Substitutions in a minibinder against immunity protein Imm1

The target is immunity protein Imm1 from Actinosynnema: MVTRLRISHQRGKPILAASVAELDAAIDLISGDSARQECPSMVEITIEEDPYGHAYIDAGIGVEQGFVHLNGPDTYRTTVGDPNAAGTVLYDCCGNGEDVPAREEVPLATVHAVLAAFLAHDGLIPDDHPDLHLSPTG

The starting minibinder is: SKMEEIKEVVEEFLKVAKEVREALEEPSEEFDSLVEELKKNPEKAVEVSREISKFVVKKEPDNYYIMLLNLHHTKLQRIERRN

Here is the predicted structure of the unmutated complex.
Amino acid sequence: MVTRLRISHQRGKPILAASVAELDAAIDLISGDSARQECPSMVEITIEEDPYGHAYIDAGIGVEQGFVHLNGPDTYRTTVGDPNAAGTVLYDCCGNGEDVPAREEVPLATVHAVLAAFLAHDGLIPDDHPDLHLSPTG
Amino acid sequence: SKMEEIKEVVEEFLKVAKEVREALEEPSEEFDSLVEELKKNPEKAVEVSREISKFVVKKEPDNYYIMLLNLHHTKLQRIERRN
């Protein structure tokens, strides 16, 4: 059994992804839903067999942009796009609006890369991953 | 203060936990015990809310509940980690 990601997208059942191809397909599906919504979707991603053993992700998956919050056991890391961007962007977390700092938004390709790293490292993305940065508050 | 913020988030977490309890078709002493522990020990809120989330995920409820429990758990982690 290879590592599977559990992606909580909407009401109902999670999406499971065990390969980069399945993960990319799930991201494309969620991005498609975001294109039909007033604000983009935010999802939760865990390791299926040990859903909070080490780390988990809250990810925004928009049409052209998204974000990643990596909630680790000792650290909280986020994507950073334009560090000088002001304000927030609203994401839809299963019908609940969540304000996310605009500076955290990155191209969707970056979200793909970070999530692929999450899968490849069984949830333990190295501290030096180029797209993730420490956040003192979150 | 951090403790006051933690207690506020715990209150919101417990509202979701009540909805989950009502959605479980059978009573669970383990779930009820974890909820009581969270109420009595807000200083352990991150640890106990994580155990509640682990329990709930295994019951495979509607994703709505999972996402809301974890939304509040993440807030607890952020408060605890703040300097």

All structures and outcomes here are computed predictions, and none has been measured in a laboratory.

1. What does S53D+D62K do to the starting design, the first reference? Binder S53 lies against target Y52, while loop residue D62 touches target R11 and hydrogen-bonds to the G12 backbone. Result: The mutant ranks worse. It cannot be placed reliably on the target, so the effects of the two charge changes remain unclear.

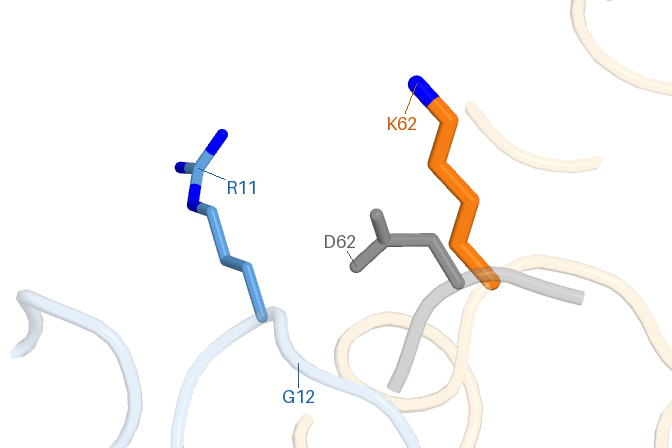
D62K near target R11 and G12, with the old side chain gray, the new one orange and target residues blue. Here and below, any dashes link polar atoms that lie close in one sampled model; the text goes by what most predictions agree on, which may be fewer bonds.

2. How does D62Y+N63H fare? Binder D62 touches target R11, and N63, in helix 4, hydrogen-bonds to target R6 and the backbone of Q10, G12 and K13. Result: Predicted binding is weaker. No dependable arrangement of the complex emerges. The rings may fit poorly against this target loop, though neither is tested alone.

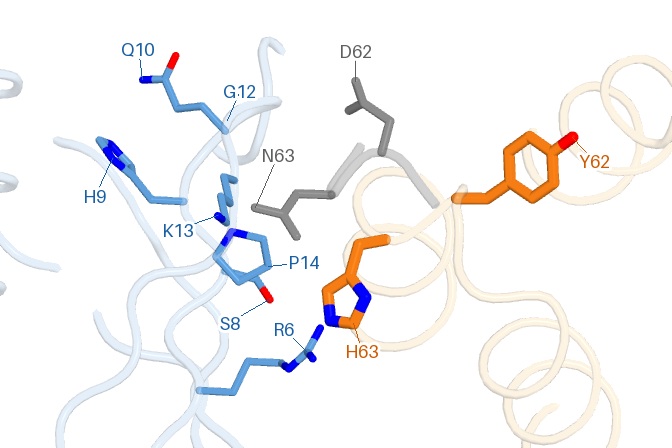
D62Y+N63H with target R6, S8, Q10, G12 and K13.

3. What follows from D62G+L68W+Q77E? Binder D62 meets target R11 and G12, L68 grazes target N96, and Q77 hydrogen-bonds to target Y56. Result: Computed binding goes down sharply. The binder's position becomes uncertain, and a looser loop, added bulk or the new negative charge could each contribute.

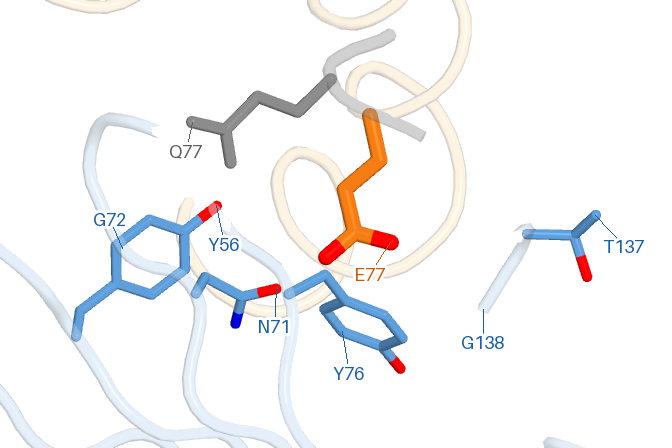
Q77E, overlaid on the reference's pose, with target Y56, N71, G72 and Y76.

4. Does S53I+T74K alter the prediction? Binder S53, in helix 3, rests on target Y52, and T74, in helix 4, hydrogen-bonds to target Y56. Result: The mutant ranks about the same and is not kept. I53 still meets target Y52, while K74 forms a salt bridge with target D58 and a hydrogen bond to H69. Losses elsewhere, including binder N63's bond to target R6, may offset these gains.

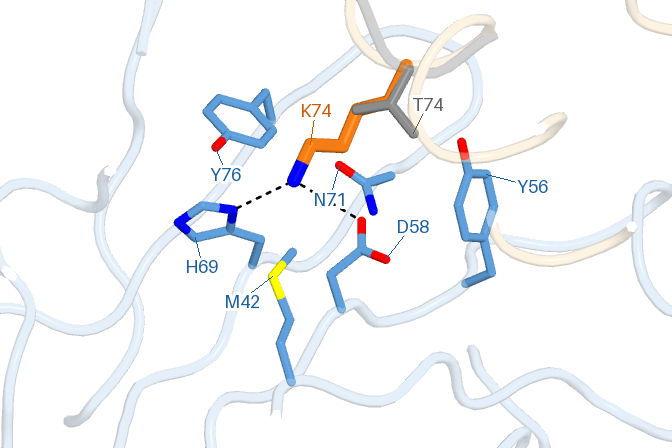
T74K with target Y56, D58, H69 and N71.

5. What happens with N63V+R78N? Binder N63 hydrogen-bonds to target R6 and the loop around G12, while R78, in helix 4, bonds to target H69 and leans on Y76. Result: Predicted binding is essentially unchanged, and the reference stays. V63 nestles against the same loop and keeps the backbone-to-backbone bond with target G12, while N78 only brushes target Y76. The original side-chain hydrogen bonds appear dispensable here.

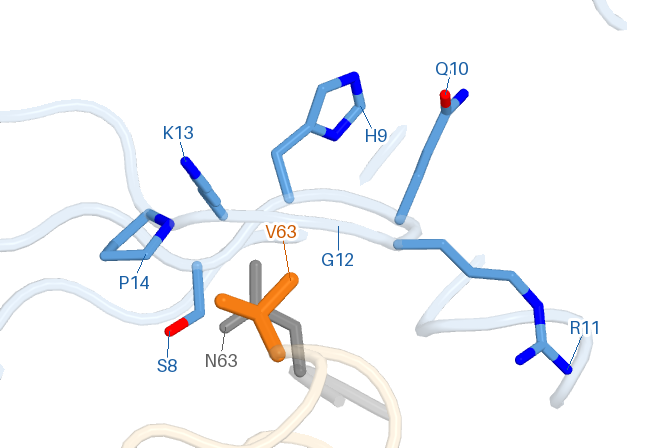
N63V with target S8, R11, G12, K13 and P14.

6. What is the effect of V57I+Y65W+N70R? Binder V57, in helix 3, touches target Y52. In helix 4, Y65 has no lasting contact and N70 hydrogen-bonds to target E44 and Y52. Result: The set is predicted to boost binding, and this mutant becomes the reference. R70 forms a salt bridge with target E44, lies against Y56 and bonds to the Y52 backbone. I57 also reaches target P51, W65 finds no stable partner, and binder D62 now pairs with target R6. Arginine's charge and reach plausibly help, although this mutant does not isolate them.

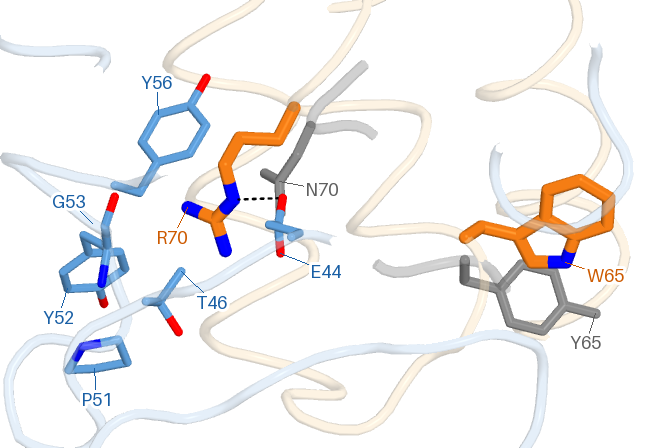
Y65W+N70R with target E44, P51, Y52 and Y56.

7. How does P61R+T74Y+R81F compare? Binder loop residue P61 grazes target R6, T74 bonds to target Y56, and R81, late in helix 4, bonds to the target backbone at G72, P73 and T75. Result: It ranks far worse. R61 has no lasting contact, Y74 meets target M42, H69 and E98, and F81 rests on target D74 and Y76. Losing R81's hydrogen bonds or proline's rigidity may contribute, as may the broken salt bridge between binder D62 and target R6.

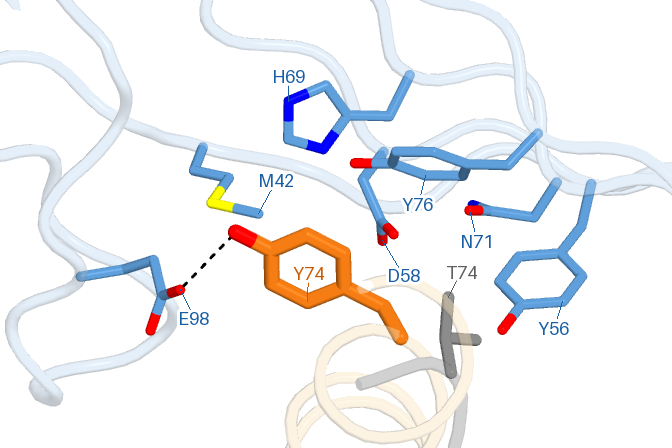
T74Y with target M42, Y56, H69 and E98.

8. What does L71F+Q77K change? In binder helix 4, L71 sits against target E98, while Q77 has no steady partner in this reference. Result: Computed binding goes down. F71 extends to target M42 and C93, K77 skims target G72, and binder L68 leaves target N96. These contacts do not clearly explain the decline.

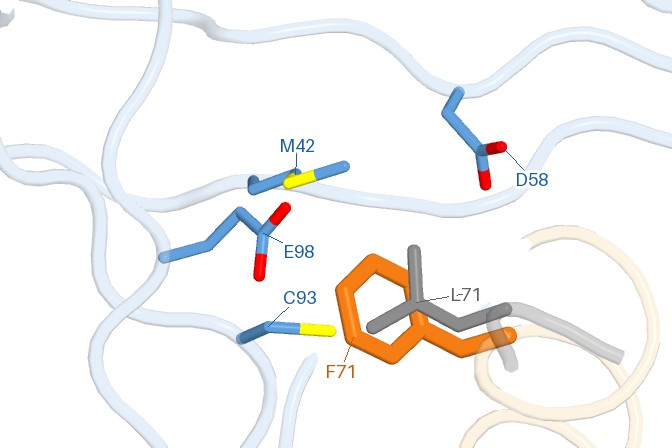
L71F with target M42, D58, C93 and E98.

9. What about S53F+L71F? Binder S53 currently makes no stable contact, and L71 touches target E98. Result: Predicted binding is stronger, and both substitutions join the reference. F71 lies against target M42 and E98, while F53 lightly touches target Y52. Phenylalanine may suit the nonpolar methionine, but mutant 8 also carries L71F, so the differing outcomes probably reflect the accompanying substitutions.

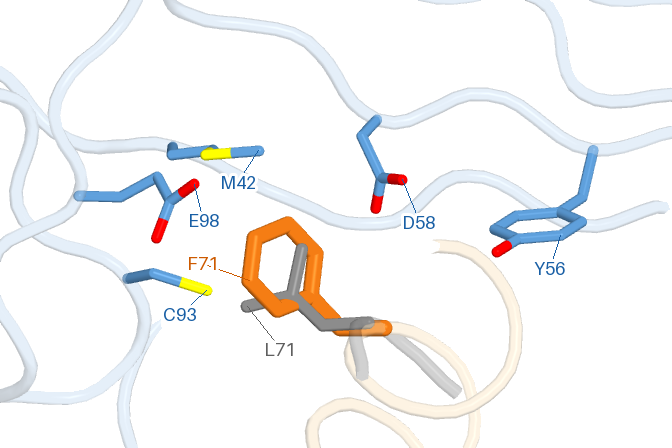
L71F with target M42, Y56, C93 and E98.

10. Does M3I+V56L+Q77K make a difference? The original residues, in binder helices 1, 3 and 4, all lack lasting target contacts. Result: Computed binding stays about level, and the reference stands. I3 and L56 remain without partners, and K77 only grazes target G72 and P73, suggesting that these positions contribute little here.

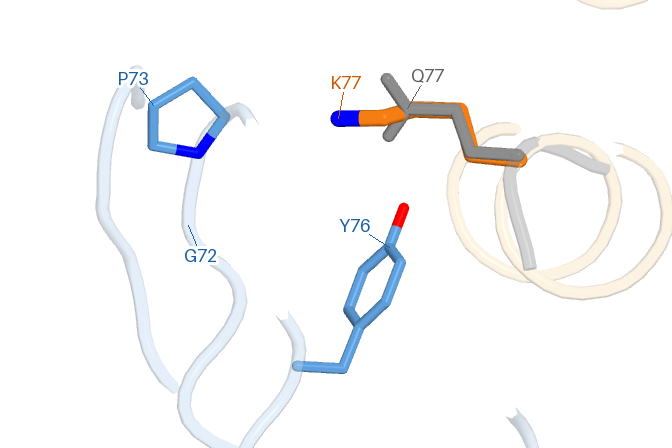
Q77K with target G72, P73 and Y76.

11. Where does F53W+K54I+R70N rank? Binder F53 brushes target Y52, K54 rests on that ring, and R70 pairs with target E44 while bonding to the P51 and Y52 backbone. Result: It ranks far worse. W53 meets target E44, T46 and Y56, and I54 stays on target Y52. N70 hydrogen-bonds to target E44 and Y56 but lacks arginine's charge and reach, a likely cost that cannot be separated from the other substitutions.

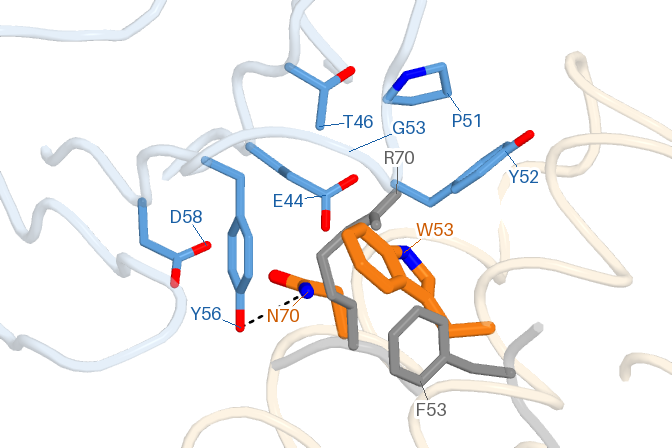
F53W+R70N with target E44, T46, Y52 and Y56.

12. What comes of D62Q+R70Y? Binder D62 forms a salt bridge with target R6, as R70 does with target E44. Result: The pair is predicted to diminish binding greatly. No trustworthy placement is found. Both replacements are neutral, so lost charge pairing is a reasonable suspect.

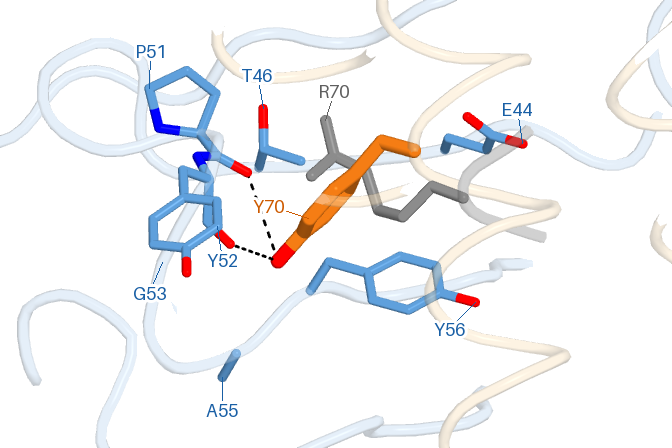
R70Y with target E44, P51, Y52 and Y56.

13. How does the design respond to I57L+R70H? Binder I57 touches target P51 and Y52, while R70 bonds to their backbone and pairs with target E44. Result: Predicted binding is much weaker. L57 retains only target Y52. H70 hydrogen-bonds to target E44 without the salt bridge or backbone bonds, suggesting that a short, mostly neutral ring replaces arginine poorly.

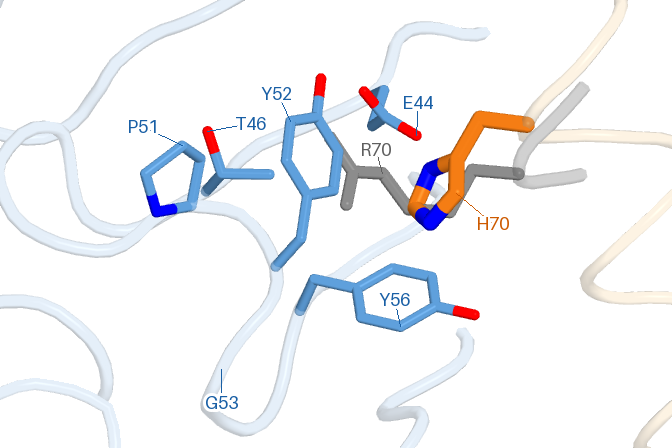
R70H with target E44, P51, Y52 and Y56.

14. What does W65H+R70N do? Binder W65 rests on target R11 in this reference, and R70 engages target E44, P51, Y52 and Y56. Result: Computed binding goes down steeply. The complex is too uncertain to read contacts from, but R70N is shared with mutant 11, which points toward the missing arginine.

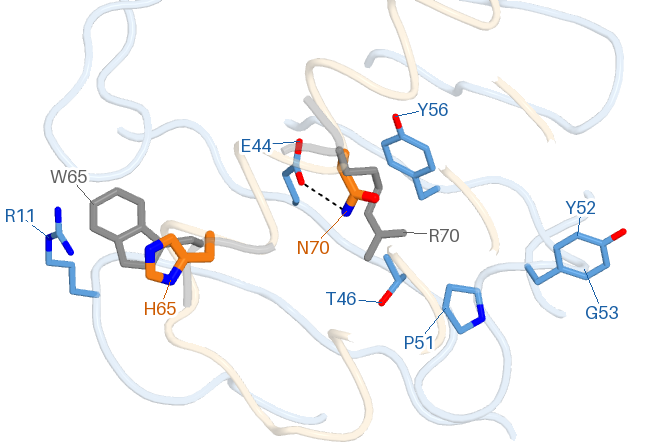
W65H+R70N with target R11, E44, Y52 and Y56.

15. How does W65Q+R70W fare? Binder W65 touches target R11, and R70 holds the salt bridge to target E44. Result: This mutant ranks far worse. Q65 has no steady partner, and W70 covers target E44, Y52 and Y56 without arginine's polar bonds. Bulk alone seems insufficient beside this acidic residue.

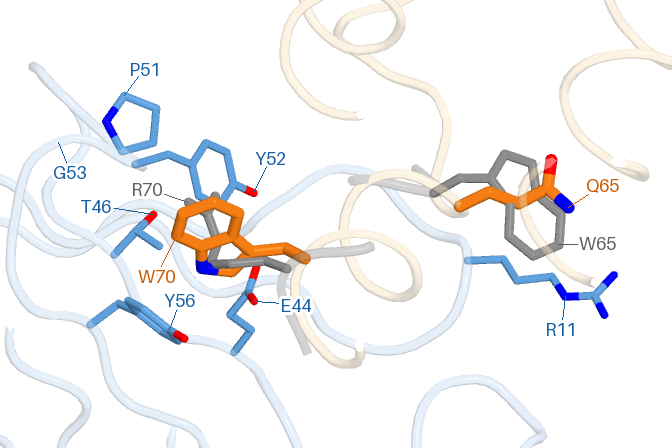
W65Q+R70W with target R11, E44, Y52 and Y56.

16. What happens with K58W+M67K? Binder K58, in helix 3, skims target Y52, while M67, in helix 4, fits against target S8, V43, E44 and C94. Result: Much weaker binding is predicted. W58 reaches target P51. K67 keeps target S8 and bonds to the G12 backbone but gives up methionine's other partners. A charge may be poorly tolerated in this snug site, though the tryptophan could share the blame.

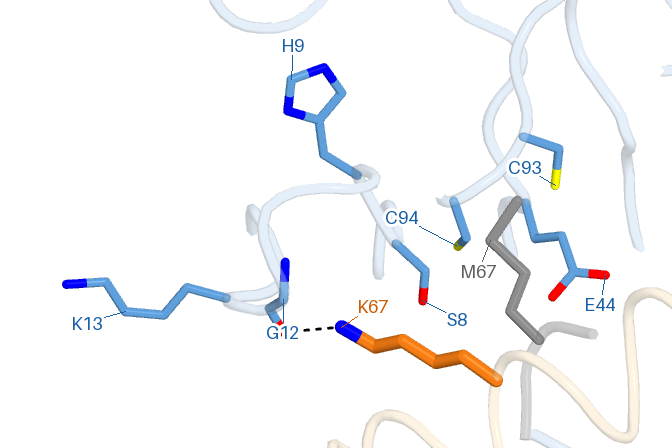
M67K with target S8, G12, E44 and C94.

17. What is the effect of R70G+T74E? Binder R70 pairs with target E44, and T74 bonds to target Y56 and touches N71. Result: The substitutions are predicted to diminish binding severely. The binder shifts, and G70 scarcely reaches the target. E74 hydrogen-bonds to target H69 and Y76 but sits near the acidic D58 and E98, so repulsion probably compounds the lost salt bridge.

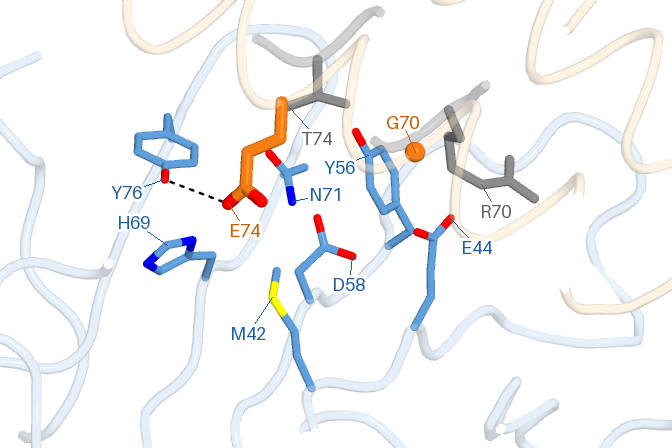
R70G+T74E with target E44, Y56, D58, H69 and Y76.

18. How does W65L+H72F compare? Binder W65 lies against target R11, and H72, in helix 4, has no lasting contact. Result: Computed binding goes up, making this mutant the reference. F72 rests on target N96, while L65 has no steady partner. Binder E19 gains a salt bridge with target R11 and N63 bonds to target R6 and S8, although binder D62 loses its salt bridge. The new ring contact may help, or the smaller leucine may free target R11 to pair with binder E19.

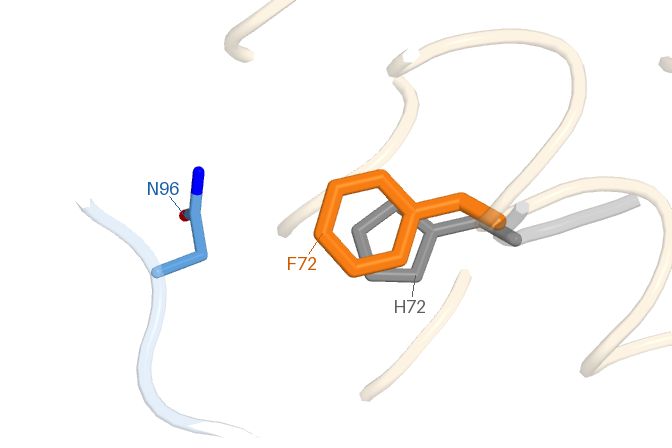
H72F with target N96.

The best design overall comes from mutant 18, carries S53F+V57I+Y65L+N70R+L71F+H72F and ranks far better than the start. Its sequence is: SKMEEIKEVVEEFLKVAKEVREALEEPSEEFDSLVEELKKNPEKAVEVSREIFKFVIKKEPDNYLIMLLRFFHTKLQRIERRN

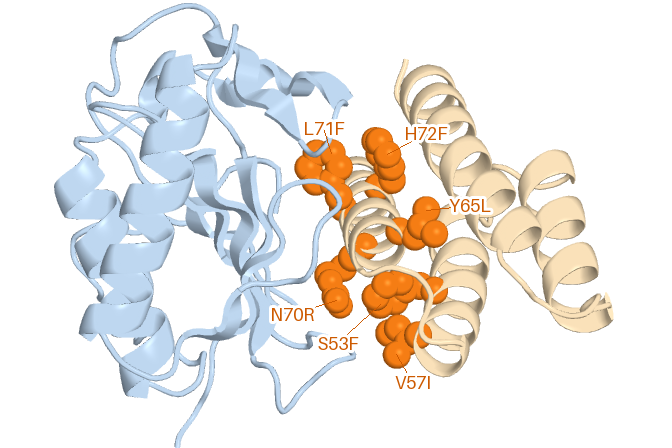
The whole final complex, with the target pale blue, the binder pale orange and side chains that differ from the start as orange spheres.

What does Imm1 want from a binder? The predictions favor a helix, here helix 4, laid along the target's strands, with arginine at binder position 70 to pair with target E44 and reach the P51 and Y52 backbone. Every mutant replacing that arginine ranks far worse, although each also carries other substitutions.

Around it, the favored design uses nonpolar side chains: M67 against target S8, E44 and C94, F71 against target M42, C93 and E98, and F72 against target N96. From helix 3, F53 and I57 join K54 around target Y52. Polar groups complete the modelled interface, with N63 bonding to target R6 and S8, T74 to target Y56 and R81 to the target P73 backbone, while E19 pairs with target R11 and K75 with target E98. Binder positions 63 and 78 appear to tolerate change, and position 65 does not seem to need a ring.

The predictions argue against neutral residues at binder position 70 and, less firmly, against lysine at 67, glutamate or tyrosine at 74, and replacing D62, all of which occur only in combinations. Extra contacts alone do not ensure stronger predicted binding, particularly when they come at the expense of a well-placed charge pair.